Biochemist: The target is a baseplate assembly protein from Snodgrassella alvi, or possibly one domain of it: METTKPRKTTIITLQELKDKDAYRHDIWLFKKLFPSGEADYWDVIRRCILIRNFTLGDSLIACILTHIDFTLEPLVINKAPQEPVFVYPGEVIVNGDLDTADRIFVKRLDVKGKLTVRSDKDGRYGGISGDVEAYEINLNGGAIWGKATGKKINVTNRGIIFDDANKQS

The starting design is a 66-residue minibinder: MESEEEQIKQLISIFDHFLYVVFRAIRKSKSGKSGREIARERLEKLVKLLLSKGFDEDIISVVEKL

Predicted complex (target, then binder):
Amino acid sequence: METTKPRKTTIITLQELKDKDAYRHDIWLFKKLFPSGEADYWDVIRRCILIRNFTLGDSLIACILTHIDFTLEPLVINKAPQEPVFVYPGEVIVNGDLDTADRIFVKRLDVKGKLTVRSDKDGRYGGISGDVEAYEINLNGGAIWGKATGKKINVTNRGIIFDDANKQS
Amino acid sequence: MESEEEQIKQLISIFDHFLYVVFRAIRKSKSGKSGREIARERLEKLVKLLLSKGFDEDIISVVEKL
Repeated sequence: METTKPRKTTIITLQELKDKDAYRHDIWLFKKLFPSGEADYWDVIRRCILIRNFTLGDSLIACILTHIDFTLEPLVINKAPQEPVFVYPGEVIVNGDLDTADRIFVKRLDVKGKLTVRSDKDGRYGGISGDVEAYEINLNGGAIWGKATGKKINVTNRGIIFDDANKQS
Repeated sequence: MESEEEQIKQLISIFDHFLYVVFRAIRKSKSGKSGREIARERLEKLVKLLLSKGFDEDIISVVEKL
């Protein structure tokens, strides 16, 4: 039940976005979503997901988070995240296996056991945005957008490894 | 063969995730290339990958413009 993770949930302020040269549209949207000028970064992500399911422009809020360089401790988890989009701009360490059709935005994902990334019957296409290390990596659909490192890497069902020379057909 | 509706949903999910990847690449770039050039290069790579994996070219084109 308890996880080992950094205690800090980062409050994002409008002034920080301006200081970090966030795009003007992103600043405008932040003001609309959080009129106080402050929000917890988890709430920013959740709100962006709710309003931005189908357009490529809707991920601009995620880019705000990538413009802010948080220094975060590794997050250690024992279970797969139970969210359709999980964001942690640092390293996530999974003690065990992870099977997901969801989108995971991390700098690095370290899965101690077997990682499975898949598409599902609703047309979702799971993905890991950062670098991945695991004992075994299985793409059954799904994508790894960063570097993939593992003892076994199996790619089926139109799986994609975008940014790595580990080409499995 | 997957239905067109299934392919559209999958491609929307792929391109939504890809937009994040591109913006992150633009932010971290040290190459001196413009953001548009970085985006174009990565999009061309993605489209080639999608075609090689058997996604329908016409459906890719429609979703790409969204």

Where do they meet?

Structural biologist: The binder's first helix lies across target R103, F105, Y125 and W145. Its second helix meets target F162, and the following loop reaches target R158. All these structures and outcomes are model predictions, so experiments might show something different.

Biochemist: What does F15->Q + R24->Q do to the binder?

Structural biologist: It scores below the start, and its placement is uncertain. In the first helix, F15 has no stable target contact and R24 only grazes target T66, K107 and S129, so the contacts don't explain the drop.

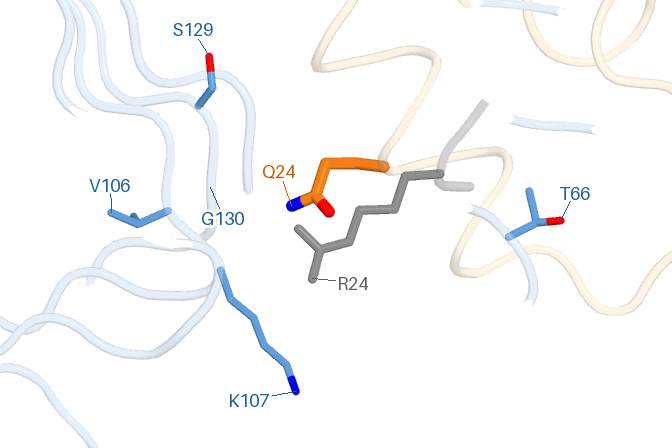
R24->Q near target T66, K107 and S129, with the old side chain gray, the new one orange and target residues blue. Throughout, dashed lines are the polar contacts of just the one model drawn; some don't hold up in repeat predictions, and the text doesn't count them.

Biochemist: And S13->I + L46->Y?

Structural biologist: The modelled interaction gets much weaker, with no reliable docking. S13 hydrogen-bonds to the backbone of target Y125, which an isoleucine side chain cannot do. L46, in the second helix, rests against target W145 and F162, where tyrosine may be too bulky.

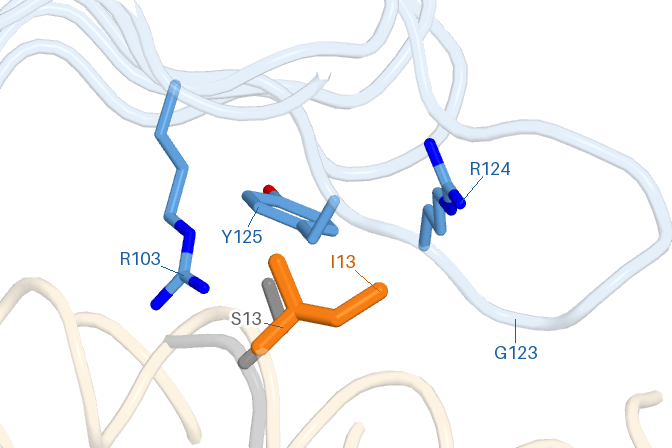
S13->I, overlaid on the earlier pose, with target R103, R124 and Y125.

Biochemist: How about F18->I + K53->Y?

Structural biologist: That variant scores far below the start and has no convincing placement. F18 lies against target W145 and F162, while loop residue K53 hydrogen-bonds to target R158 and G159. Losing either the ring or the flexible lysine could be responsible.

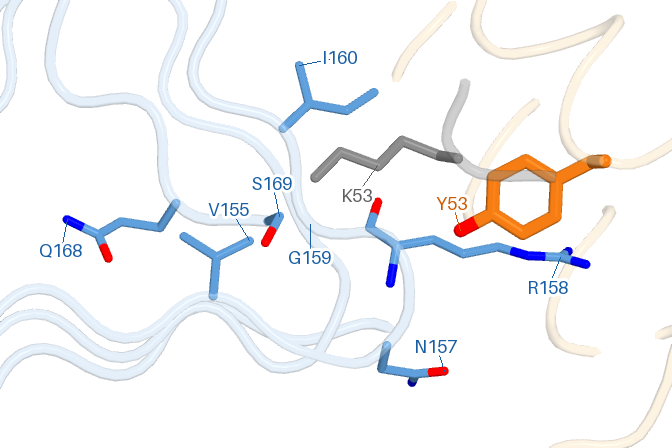
K53->Y, overlaid on the earlier pose, with target R158, G159 and I160.

Biochemist: What happens with K9->L + F55->E?

Structural biologist: They are expected to reduce affinity sharply, and the binding mode becomes unclear. K9 touches target G123, and F55 lies against target R158. Glutamate could in principle pair with that arginine, but it lacks the ring's broad surface.

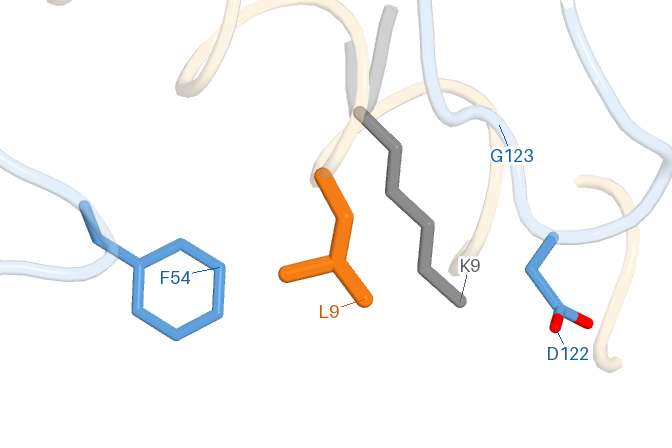
K9->L, overlaid on the earlier pose, with target D122 and G123.

Biochemist: And I14->M + Y20->L?

Structural biologist: This scores far below the start, without a trustworthy pose. I14 sits against target Y125 and W145, and Y20 spans target A62, T66, F105 and S129. Both replacements are hydrophobic, so shape may matter, though I can't separate their effects.

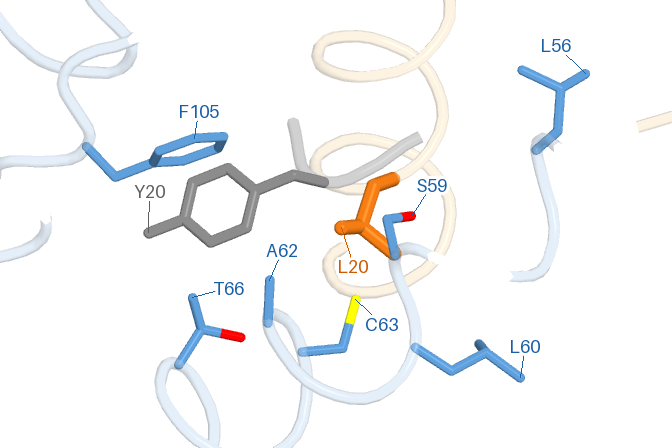
Y20->L, overlaid on the earlier pose, with target A62, T66 and F105.

Biochemist: What about E4->K?

Structural biologist: It scores above the start and becomes the running best. Neither side chain, near the beginning of the first helix, holds a target contact. Binder I14 newly reaches target I160, but the contacts offer no direct explanation.

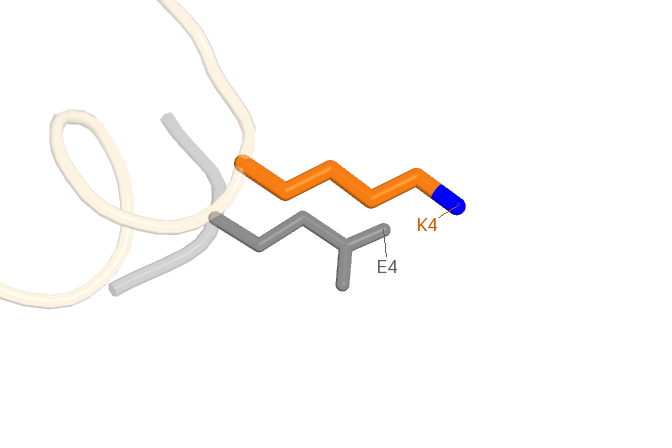
E4->K, with no target residue close enough to draw.

Biochemist: What does F55->G do?

Structural biologist: The modelled interaction gets much weaker, and the binder has no dependable placement. Glycine removes the ring that meets target R158 and makes the loop more flexible. This mutation comes alone, so the phenylalanine seems important, for that contact or for the binder's own fold.

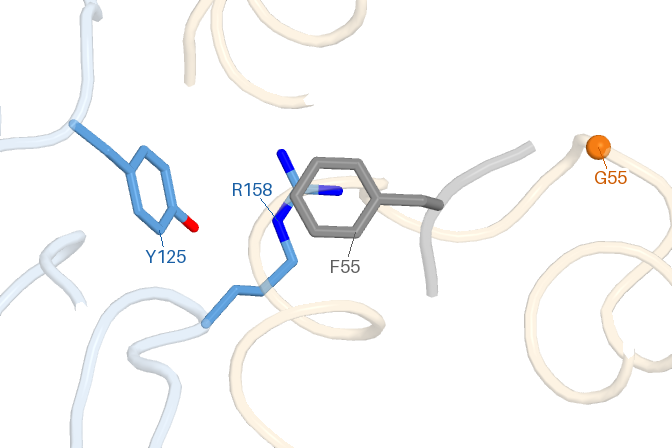
F55->G, overlaid on the earlier pose, with target Y125 and R158.

Biochemist: And E2->V + R24->L?

Structural biologist: The pair scores below the running best. Valine still touches target R158 but cannot keep E2's salt bridge, and leucine loses the hydrogen bond R24 now makes to the backbone of target V106. New hydrophobic contacts from binder L19 and Y20 apparently don't compensate.

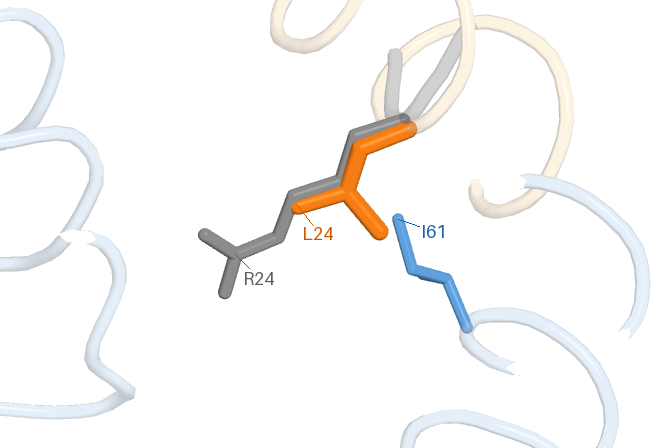
R24->L near target I61, with the old binder overlaid on the new pose.

Biochemist: How does H17->F + K28->E fare?

Structural biologist: It is expected to enhance affinity, and both mutations enter the running best. F17 keeps histidine's contacts with target R103, F105, G127 and W145, and binder S13 gains a hydrogen bond to target R103. A less polar ring plausibly suits that aromatic patch. Position 28 is off the interface before and after, though its contribution isn't isolated.

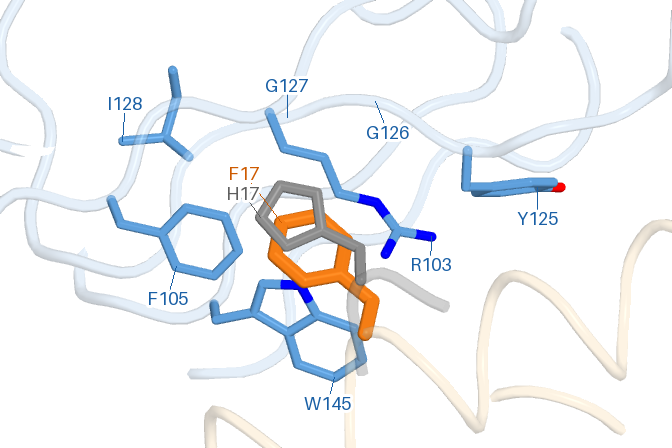
H17->F among target R103, F105, G127 and W145.

Biochemist: What about E2->N + D16->G?

Structural biologist: The modelled interaction gets far weaker. E2's salt bridge to target R158 and D16's to target R103 both dwindle to glancing contact. Removing D16 also relieves a like-charge approach to target D58, but that seems a poor trade, and glycine may destabilize the helix.

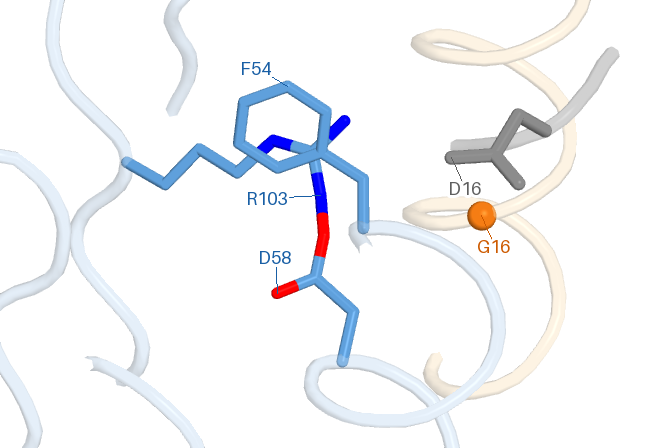
D16->G with target F54, D58 and R103.

Biochemist: And S13->Y + L49->F?

Structural biologist: That scores far below the running best, and the docking is unresolved. S13 hydrogen-bonds to target R103 and Y125 in a spot that may be too tight for tyrosine. L49, in the second helix, meets target F162, where a larger ring could also disturb the fit.

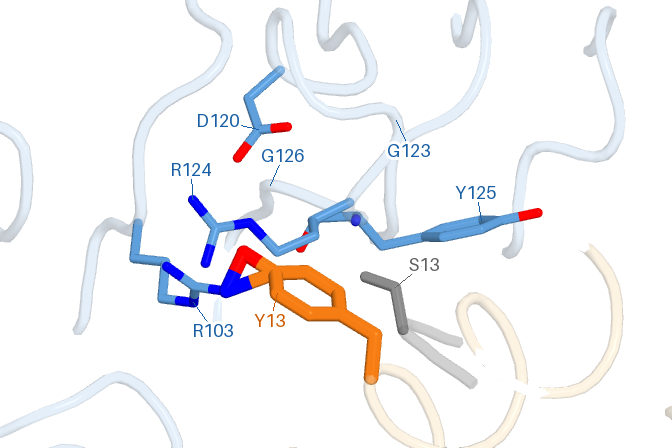
S13->Y with target R103, R124 and Y125.

Biochemist: What comes of I14->M + K45->E?

Structural biologist: A large reduction in affinity is expected. Methionine keeps isoleucine's neighbours, target Y125, W145 and I160. In the second helix, E45 still touches target F162 but trades lysine's hydrogen bond to that backbone for one to target N166. Binder S13 and R24 also lose hydrogen bonds, so the cost may be spread across the interface.

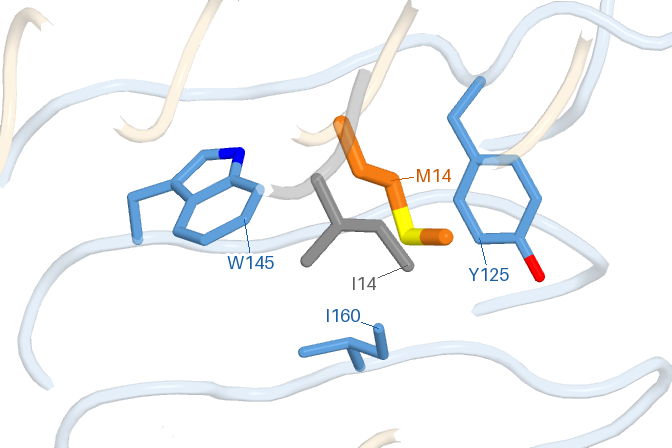
I14->M with target Y125, W145 and I160.

Biochemist: And S52->K + G54->D?

Structural biologist: The modelled interaction gets stronger, making this the running best. In the loop, D54 replaces glycine's backbone hydrogen bond to target R158 with a salt bridge and side-chain packing. Binder Q7 also reaches that arginine, and F17 gains target Y125, though some contacts elsewhere lapse. Neither residue at 52 engages the target, so the charge pair is the likelier cause.

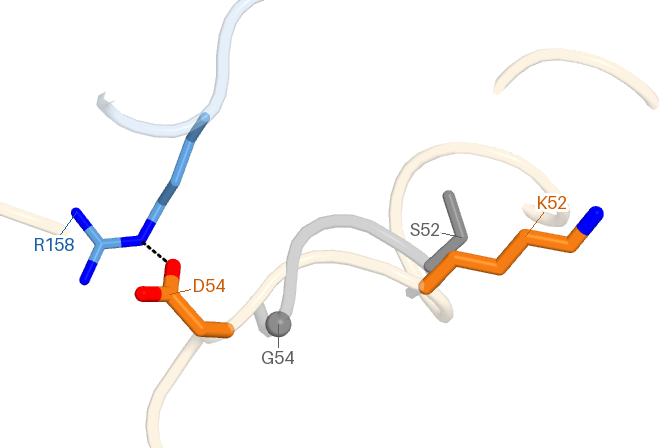
S52->K + G54->D with target R158, the old binder overlaid on the new pose.

Biochemist: What does F17->L do?

Structural biologist: It scores far below the running best. Leucine retains target R103 and W145 but loses F105, Y125, G126, G127 and A143, and binder S13 no longer hydrogen-bonds to target R103. Histidine also reaches more of this patch than leucine does, which suggests that a flat ring matters beyond hydrophobicity.

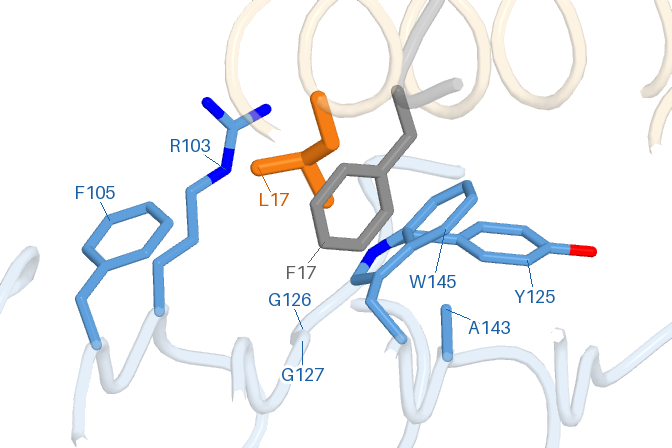
F17->L among target R103, F105, Y125 and W145.

Biochemist: And D54->F?

Structural biologist: That is expected to reduce affinity greatly. Phenylalanine still lies against target R158, but the salt bridge is gone and binder F55 loses its contact with that arginine. With nothing else mutated, this supports a role for the negative charge, although the added bulk may hurt too.

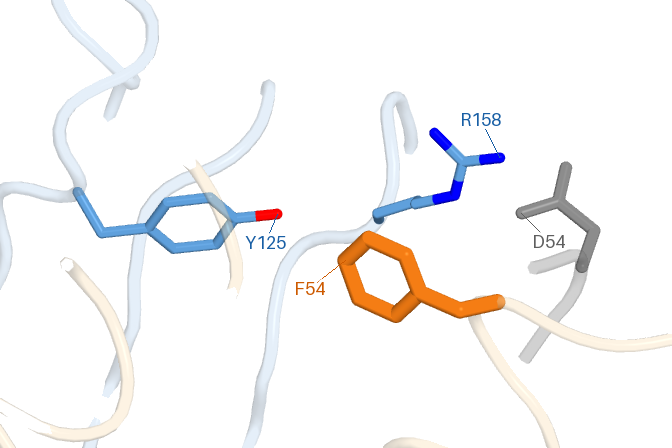
D54->F with target Y125 and R158, the old binder overlaid on the new pose.

Biochemist: How about R42->L + D54->S?

Structural biologist: The modelled interaction gets weaker. In the second helix, leucine touches target F162 as arginine does. S54 offers target R158 a backbone hydrogen bond in place of the salt bridge, and binder Q7 and Q10 let go of that arginine. The missing charge is again a plausible cause.

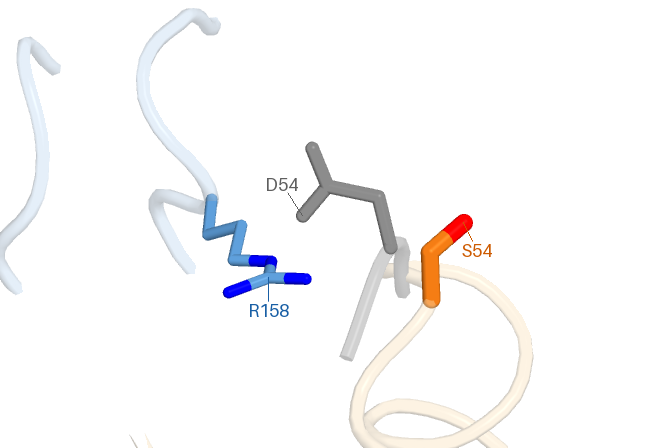
D54->S with target R158, the old binder overlaid on the new pose.

Biochemist: And Q10->E + D54->G?

Structural biologist: This variant scores far below the running best. E10 forms a salt bridge with target R158 in place of glutamine's hydrogen bond, but loses contact with target Y125, while G54 only brushes the arginine. Moving the acid from the loop to the first helix apparently doesn't substitute.

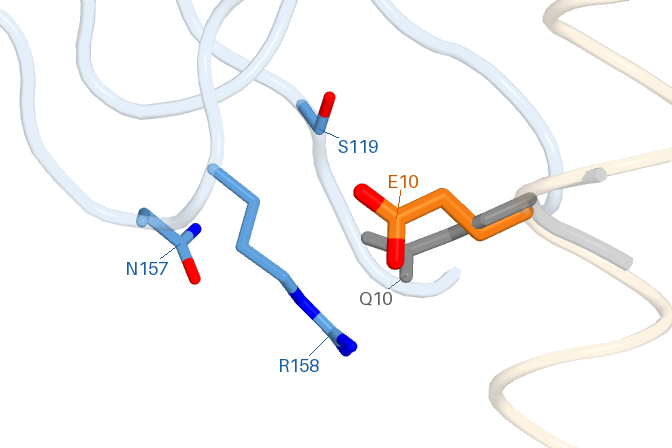
Q10->E with target N157 and R158, the old binder overlaid on the new pose.

Biochemist: What about K30->E + L50->Q?

Structural biologist: The modelled interaction gets much weaker, and no credible placement emerges. K30, in the loop between the helices, makes no lasting target contact, and L50 just skims target I160. The contacts don't explain this, though a polar residue at 50 might unsettle the binder's core.

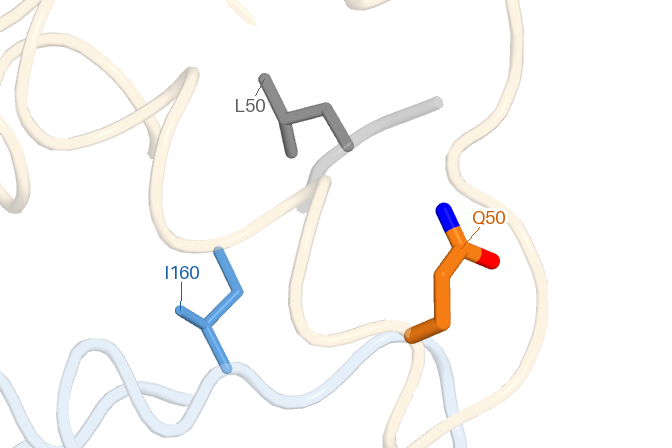
L50->Q, overlaid on the earlier pose, with target I160.

Biochemist: Which design is best overall?

Structural biologist: The one carrying E4->K + H17->F + K28->E + S52->K + G54->D. It scores far above the start, with a confidently predicted interface: MESKEEQIKQLISIFDFFLYVVFRAIRESKSGKSGREIARERLEKLVKLLLKKDFDEDIISVVEKL

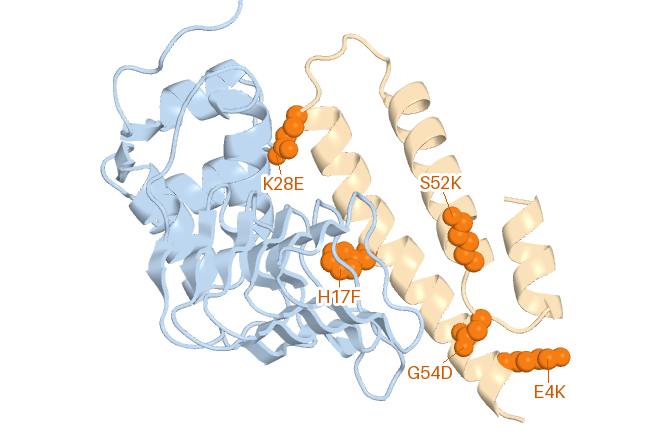
The final complex, with the target pale blue, the binder pale orange and side chains that differ from the start as orange spheres.

Biochemist: So what does this target want from a binder?

Structural biologist: The predictions favor an aromatic ring at binder position 17, against target R103, F105, Y125 and W145. Around target R158, they favor aspartate at 54 and phenylalanine at 55. Single mutations support those choices. Lysine at 4 is also favored over glutamate, for reasons that remain unclear.

With less certainty, because the evidence comes from paired mutations, they favor small, polar S13 and acidic D16 beside target R103, Q10 between target Y125 and R158, and basic R24 and K45, which end up paired with target D58 and D163. Hydrophobic I14, F18, Y20, L46 and L49 cover the target's aromatic residues and seem best left as they are.

The predictions argue against shrinking the rings at 17 and 55, removing the acid at 54, or crowding position 13. They also discourage trading salt bridges or hydrogen bonds for extra hydrophobic surface.